A binder for this site had to meet two chemical demands at once: covering aromatic and other nonpolar side chains, and accommodating the charged groups around them, which are costly to pull out of water without a partner. The target was a glutaredoxin domain-containing protein from Saccharomycetales, and the binder was a nanobody. All structures and binding effects here were computed, and experiments might tell a different story.

Target sequence: MSKEYIERAQGLINRHPYLMLSKSWCPDCHYTYEIWNQYNVKEKVHIIELDKFEDQNEADELEKAFTEIAGRKWVPTIFFNGKILGTEEDLKAWTKEGKLTEIFKDSNLIN

Starting nanobody: QVQLVETGGGLVQAGGSLRLSCAASGNIDDDTVLGWFRQAPGKQRELVAAINGKGRAVYADSVKGRFTISRDNTKGSVYLQMNSLKPEDTAVYYCAAGSQRPESAGFMYWGRGTQVTVSS

Computed backbone of the complex, before any changes:
């Protein structure tokens, strides 16, 4: 794992308060896009669509770096305020529990 | 390694229906996404529909309500039922496979494609 790509991935996580690692053809990623749209926050989330990179070697190295930081090999993976939030499974569970709005408020994604 | 073979393309009148089939062989698991892309002459290849092993599907806006993707995990097959076909649906349709796990970013296996032509 290149230190350069670890530093770059952490830089992205720190620079963007709301970050999502994604693939544009992934159904679970699109479920997450629908949640961003439902809360009218899609413009606040920096979405990295790995399949859209022109340089796929760069995308592979960056994905490995995000995997190391997150401790999990998955898309979608979501980071809020410099910390891992979770995946689509966490969003679905919090919706079922009635907690998702509170989590978004606590993270300053919404008022 | 995954191999993908499409069947079911052809010529159909506007308003008609077609069913595309794709046989997938090799290592297919629940985290493998199977799907259909299409490319019309002079246009970029675009996603039509995709489905994961849990059955969650996504559709392009232009085909919602008209097309249905389904998956048979026991046969390793994915299907695209296309109803209410329009001339703008004319394209080569490609079966594709990829993974939600980040072992290979942007990695997709592709079939050879099957022509769908919708005449007015």

Residues were numbered sequentially along each chain, not by an antibody scheme. The site joined target loops bearing Lys23, Trp25 and Trp74 to helices bearing Pro27, Asp28 and Asp60. Each mutant was built from and compared with the reference, meaning the best design up to that point. All substitutions were in the nanobody.

## R101S and F107M

The first mutant combined R101S and F107M in CDR3, where Arg101 lay against target Trp74 and Phe107 only grazed target Trp25. The pair was predicted to be advantageous and became the reference. Ser101 contacted the target's Lys73 and Trp74, while Met107 settled against Trp25. A flexible methionine may have fitted the indole ring better, and losing arginine may have eased repulsion near Lys73, but neither substitution was tested alone.

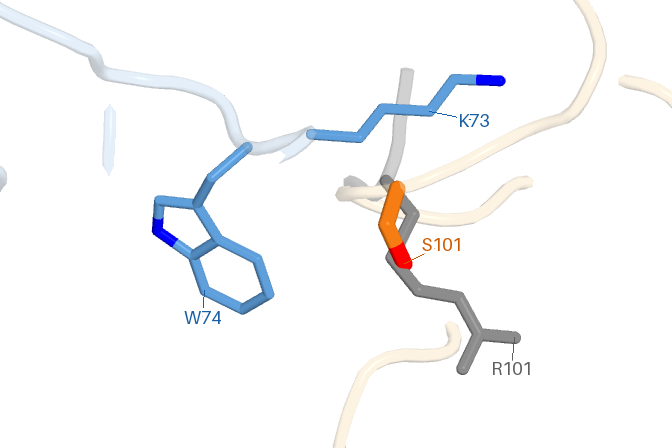
R101S is shown by target Lys73 and Trp74, with the old side chain gray, the new one orange and target residues blue. Throughout, dashed lines are the polar contacts of just the one model drawn; only those that persist from model to model count as bonds in the text.

## E103K

E103K reversed the charge of CDR3 Glu103, which lightly touched target Asp60 and Lys73. The prediction was that it would be tolerated, and the reference stayed. Lys103 made no lasting contact with the target, suggesting that this side chain mostly faced water.

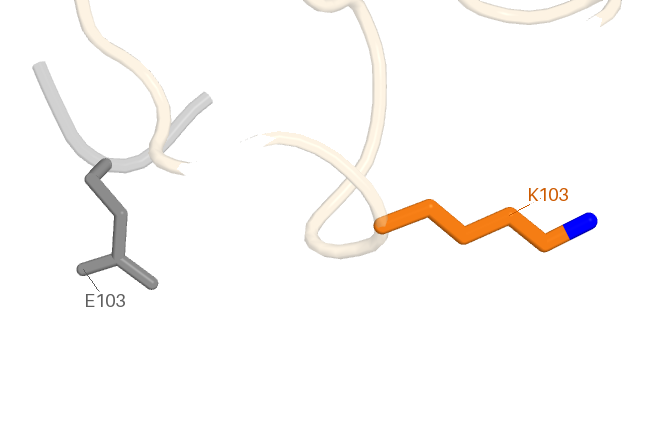
E103K is shown with the old binder overlaid on the new pose and no target residue near enough to draw.

## V58L

In CDR2, V58L lengthened a valine that rested on target Pro27 and His30. This was predicted to be highly advantageous, and the mutant became the reference. Leu58 kept those partners and also reached target Trp25. The extra carbon probably let it bury more of this largely nonpolar patch.

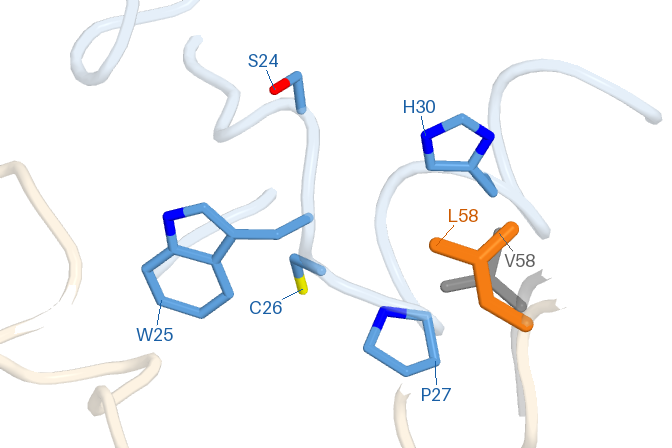
V58L is shown beside target Ser24, Trp25, Cys26, Pro27 and His30.

## L58A

L58A shortened the leucine spanning target Trp25, Pro27 and His30. The substitution was predicted to be severely damaging and was discarded. Ala58 still met Pro27 and His30 but fell short of Trp25, and a new contact between that ring and nanobody Phe37 did not compensate. The order of leucine, valine and alanine suggested that nonpolar reach mattered here.

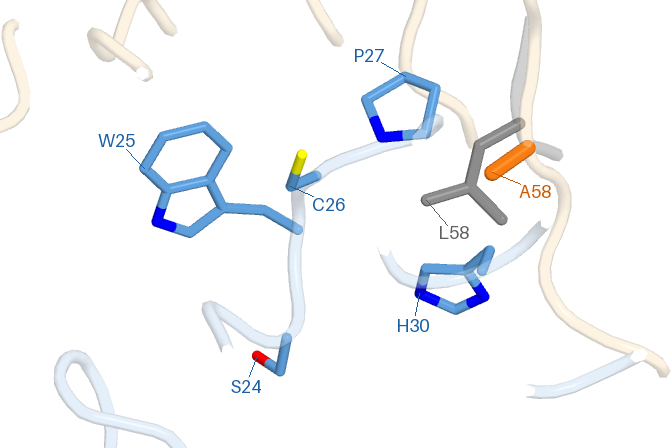
L58A is shown with target residues Ser24 through Pro27, plus His30.

## S99G and S104A

S99G and S104A replaced two CDR3 serines. The backbone of Ser99 hydrogen-bonded to target Lys23, while Ser104 skimmed target Lys23, Asp60 and Glu63. Together they were predicted to be very damaging, so neither was kept. Ala104 gained a backbone hydrogen bond to target Lys73, but Gly99 lost the one to Lys23. Nanobody Lys54 also lost its salt bridges to target Asp28 and Glu88, and nanobody Gln100 left target Cys26. The binder may have shifted, though the blame could not be divided between the substitutions.

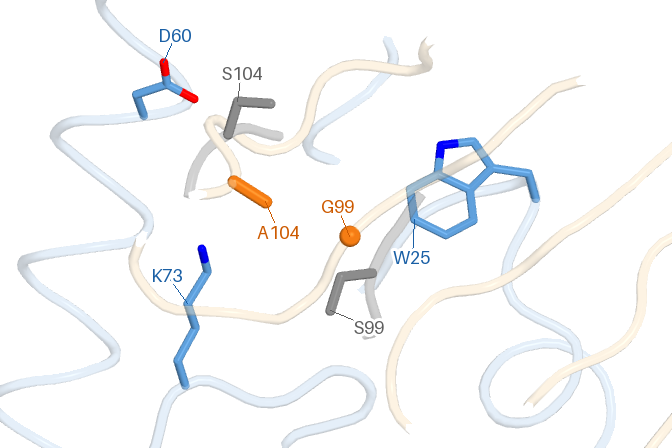
S99G and S104A are shown with target Trp25, Asp60 and Lys73.

## S99N

S99N put a larger polar side chain on the serine whose backbone bonded to target Lys23. It was predicted to be strongly damaging and was dropped. Asn99 lost the bond and only brushed target Lys23 and Trp25. Side chains influence backbone geometry, so asparagine may have moved the loop out of position.

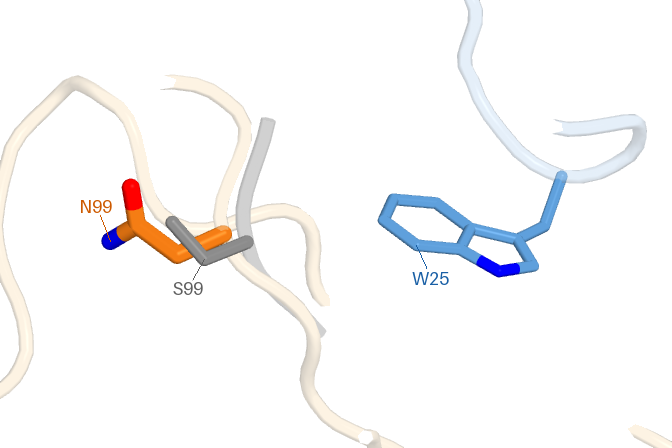
S99N is shown next to target Trp25.

## P102K

P102K replaced a CDR3 proline that lay against target Lys23, Glu63 and Lys73, its backbone hydrogen-bonded to Lys73. Predicted to be advantageous, this mutant became the reference. Lys102 made only glancing contact with Lys23 and Lys73, and the backbone bond to Lys73 now came from nanobody Glu103. The contacts did not explain the gain, although removing proline's ring may have let the loop relax.

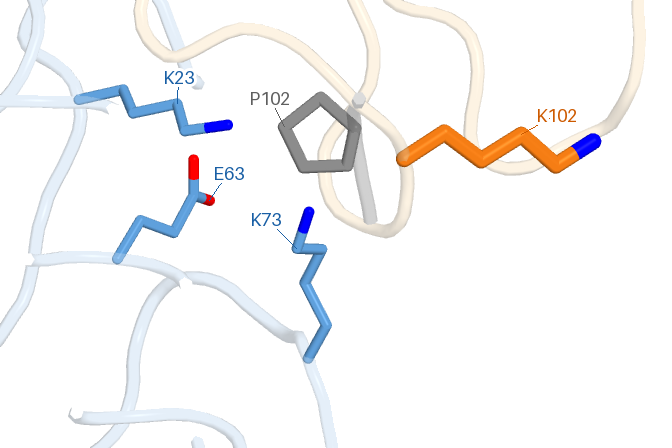
P102K is shown among target Lys23, Glu63 and Lys73.

## G98I

G98I added a branched side chain to CDR3 Gly98, which scarcely touched target Trp25. The change was predicted to be damaging, and glycine stayed. Ile98 and nanobody Gln100 both packed against Trp25, but Gln100 lost its contact with target Cys26 and its hydrogen bond to target Asp28. The bond from nanobody Ser99 to target Lys23 also disappeared. New nonpolar contact apparently came at the cost of displacing the neighbors.

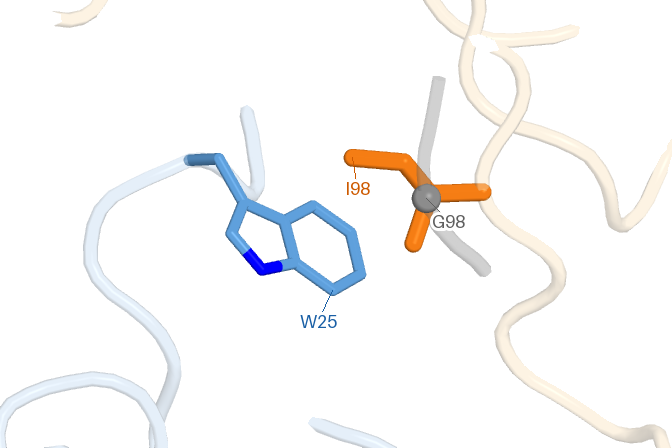
G98I is shown alongside target Trp25.

## S99T

S99T added a methyl group to Ser99, the backbone partner of target Lys23, while preserving its hydroxyl. This too was predicted to be damaging and was not retained. Thr99 kept the hydrogen bond, so the contacts offered no clear explanation. Its branch may have strained a tight spot.

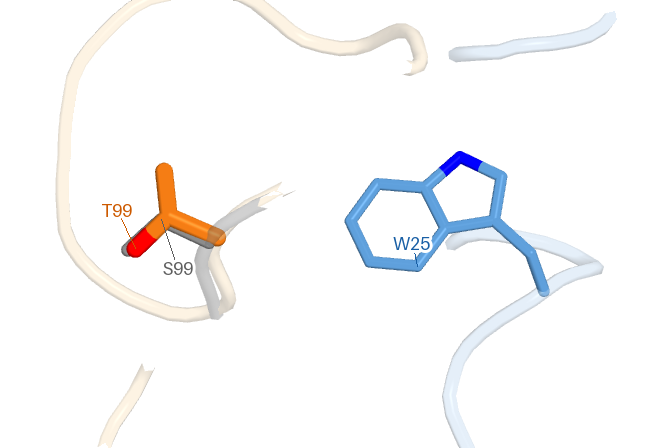
S99T is shown near target Trp25.

## G98R

With G98R, a long cationic side chain replaced the glycine at the edge of target Trp25. The mutant was rejected, as it was predicted to be severely damaging. Arg98 lay against target Trp25 and Lys23, bringing like charges together. Nanobody Phe37, Ala50 and Met108 gained contact with Trp25, but nanobody Ser99, Gln100 and Arg56 lost interactions with target Lys23, Cys26 and Asp28, respectively. Repulsion probably compounded the crowding suspected with isoleucine.

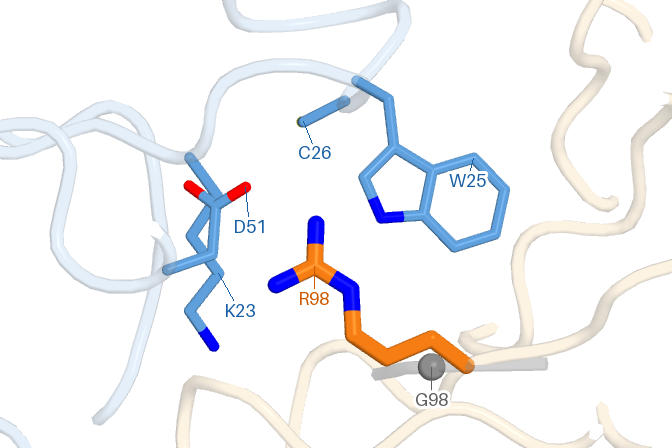
G98R is shown with target Lys23, Trp25, Cys26 and Asp51.

## S99V

S99V placed a branched, nonpolar residue where Ser99 bonded through its backbone to target Lys23. It was predicted to be very damaging, leaving the reference unchanged. Val99 lost that bond, and nanobody Gln100 lost its hold on target Cys26 and Asp28, although nanobody Met108 gained contact with target Trp25. Since valine resembles threonine in shape yet fared worse, the hydroxyl may have helped organize the loop.

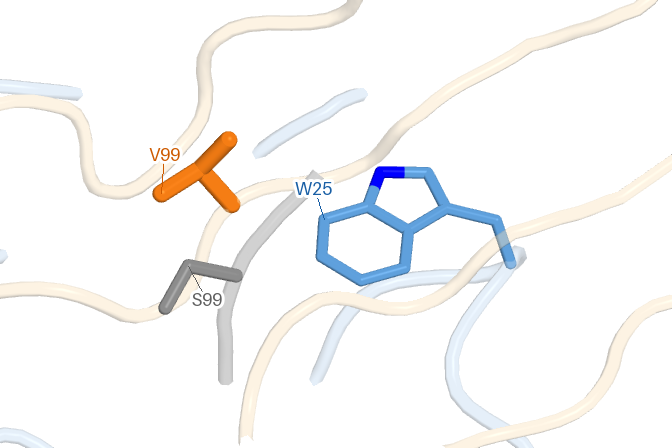
S99V is shown beside target Trp25.

## R56A

R56A truncated a CDR2 arginine that lay across target Pro27, Asp28 and Tyr31, forming a salt bridge with Asp28 while sitting near the like charge of target Lys92. The removal was predicted to be damaging, so arginine remained. Ala56 hardly reached Pro27 or Asp28. Nanobody Lys54 also lost its salt bridges, and nanobody Gln100 its packing on Asp28. Arginine's contributions seemed to outweigh any repulsion from Lys92.

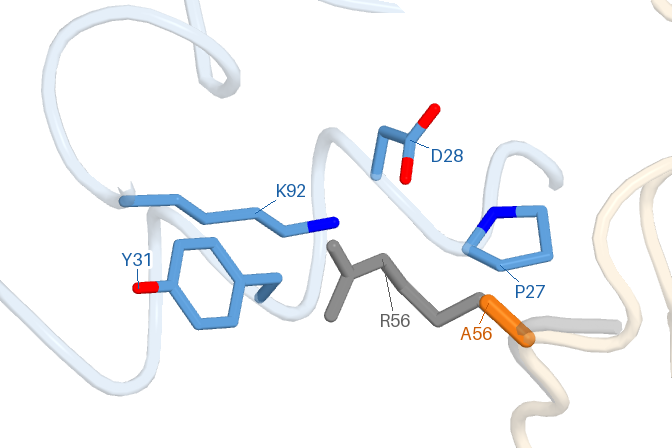
R56A is shown with target Pro27, Asp28, Tyr31 and Lys92.

## K54R

K54R exchanged one cation for another at CDR2 Lys54, which formed salt bridges with target Asp28 and Glu88. The swap was predicted to be tolerated, with no gain to carry forward. Arg54 paired with Asp28 alone, suggesting that the link to Glu88 was dispensable when the positive charge remained.

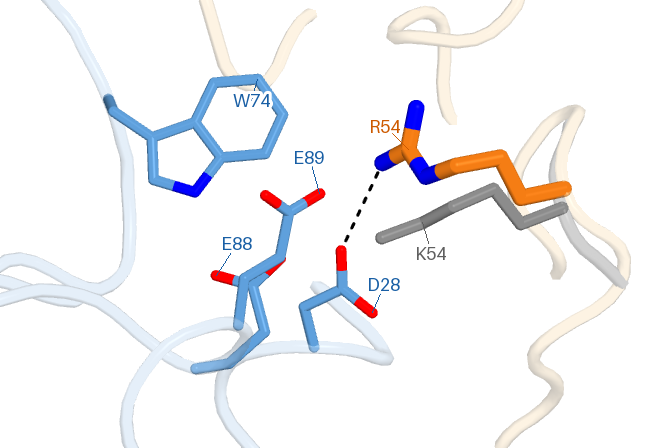
K54R is shown near target Asp28, Trp74, Glu88 and Glu89.

## A105E

A105E introduced an acid at CDR3 Ala105, which nestled against target Leu50 and hydrogen-bonded through its backbone to target Asp60. Glutamate was predicted to be damaging and was set aside. It found no stable target partner. Nanobody Glu103 and Ser104 lost backbone bonds to target Lys73 and Lys23, respectively, and nanobody Met108 replaced Leu47 against target Trp25. A larger, negative side chain probably suited neither nonpolar Leu50 nor acidic Asp60.

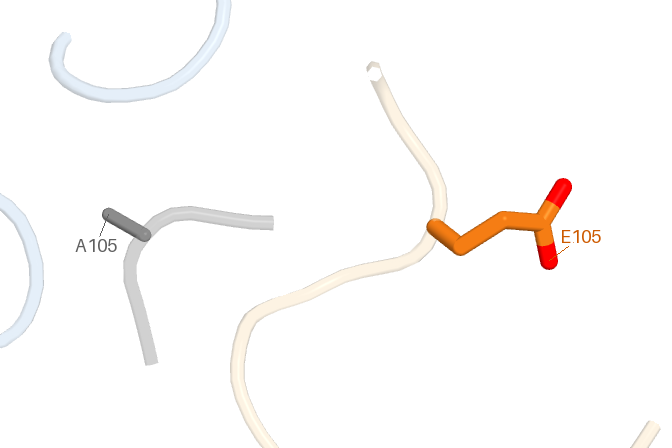
A105E is shown with the old binder superimposed on the new pose and no target residue within drawing range.

## Q100Y and A105N

This mutant paired Q100Y with A105N in CDR3. Gln100 touched target Cys26, Asp28, Trp74 and Val75, hydrogen-bonding to Asp28 and, through both side chain and backbone, to the Val75 backbone. Ala105 engaged target Leu50 and Asp60. The combination was predicted to be highly damaging and was abandoned. Tyr100 reached target Trp25 and still bonded to Asp28, but no longer to Val75. Asn105 merely brushed target Asp60 and Lys73, and nanobody Ser99 lost its bond to target Lys23. Either enlargement could have unseated the loop.

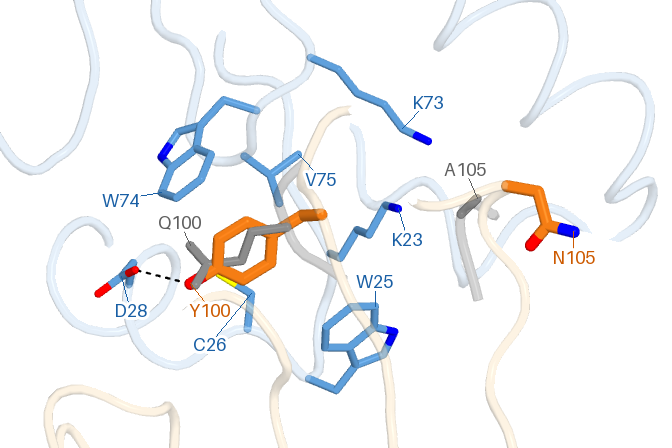
Q100Y and A105N are shown with target Lys23, Trp25, Cys26, Asp28, Lys73, Trp74 and Val75.

## S99M

S99M placed a long, flexible side chain at Ser99, whose backbone bonded to target Lys23. Methionine was predicted to be severely damaging, and serine stayed. The bond vanished, as did the backbone pairing of nanobody Gln100 with target Val75 and its packing on target Asp28. Even an unbranched chain apparently disturbed this part of the loop.

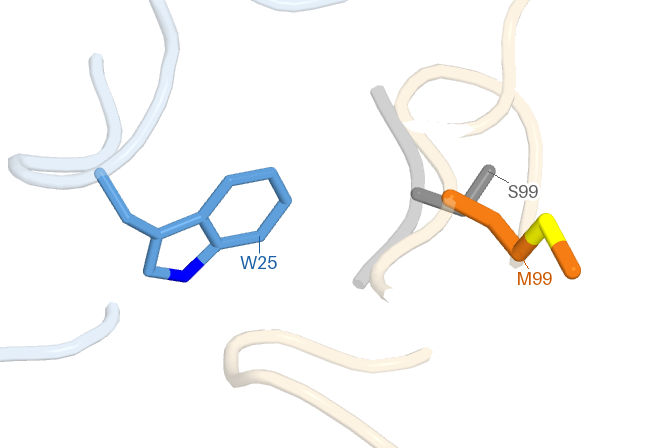
S99M is shown adjacent to target Trp25.

## E103Q

E103Q neutralized Glu103, whose backbone now hydrogen-bonded to target Lys73. The substitution was predicted to be tolerated and did not displace the reference. Gln103 only skimmed target Asp60, Glu63, Lys64 and Lys73. Both the bond and the contact of nanobody Leu47 with target Trp25 were lost, so neither seemed essential.

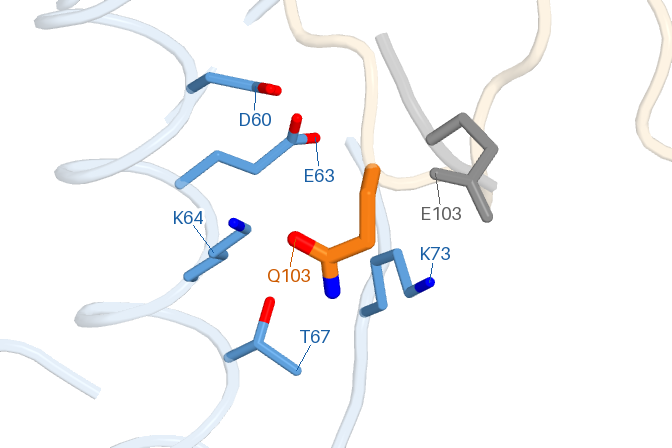
E103Q is shown with target Asp60, Glu63, Lys64, Thr67 and Lys73.

## Q100W

Q100W put a bulky indole in place of the glutamine that hydrogen-bonded to target Asp28 and Val75 and touched Cys26 and Trp74. It was predicted to be strongly damaging and was not adopted. Trp100 packed against Trp74 and Val75 without those hydrogen bonds, while nanobody Ser99, Ser101 and Leu47 lost interactions with target Lys23, Trp74 and Trp25, respectively. Aromatic surface apparently could not replace a slender, well-placed amide.

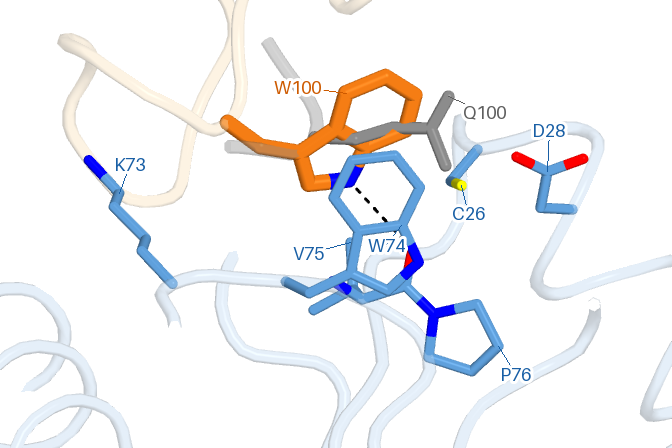
Q100W is shown with target Cys26, Asp28, Lys73, Trp74, Val75 and Pro76.

## What the predictions favored

The best design carried V58L, R101S, P102K and F107M. It was predicted to be a large improvement on the starting nanobody, with a confidently modelled interface.

Final nanobody: QVQLVETGGGLVQAGGSLRLSCAASGNIDDDTVLGWFRQAPGKQRELVAAINGKGRALYADSVKGRFTISRDNTKGSVYLQMNSLKPEDTAVYYCAAGSQSKESAGMMYWGRGTQVTVSS

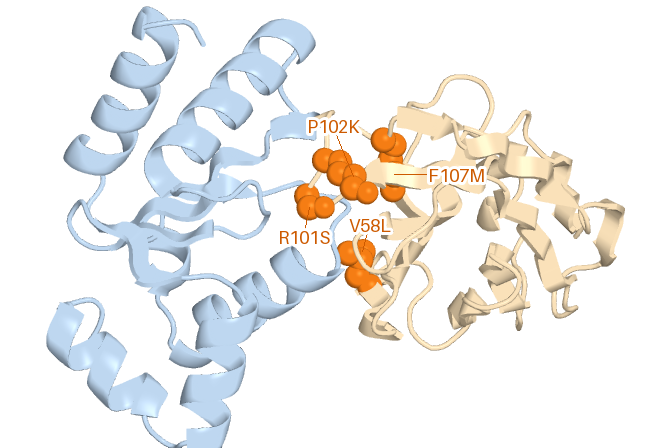
The whole final complex is shown with the target pale blue, the binder pale orange and side chains that differ from the start as orange spheres.

The predictions favored nonpolar coverage of the target's Trp25, Pro27 and His30, especially by leucine at nanobody position 58. Nanobody Met107 also covered Trp25, though its benefit was never separated from that of Ser101. At target Asp28, they favored keeping nanobody Arg56, with either lysine or arginine at 54.

In CDR3, they favored small residues and precise hydrogen bonding: glycine at 98, serine at 99 beside target Lys23, glutamine at 100 linking target Asp28 and Val75, and alanine at 105 by target Leu50 and Asp60. Lysine was preferred to proline at 102, while 103 accepted negative, neutral and positive polar side chains.

The changes to avoid, by these predictions, were trimming positions 56 or 58 to alanine, placing an acid at 105 and adding bulk at 98 through 100. Extra contact with target Trp25 did not pay when it cost the hydrogen bonds of nanobody Ser99 and Gln100.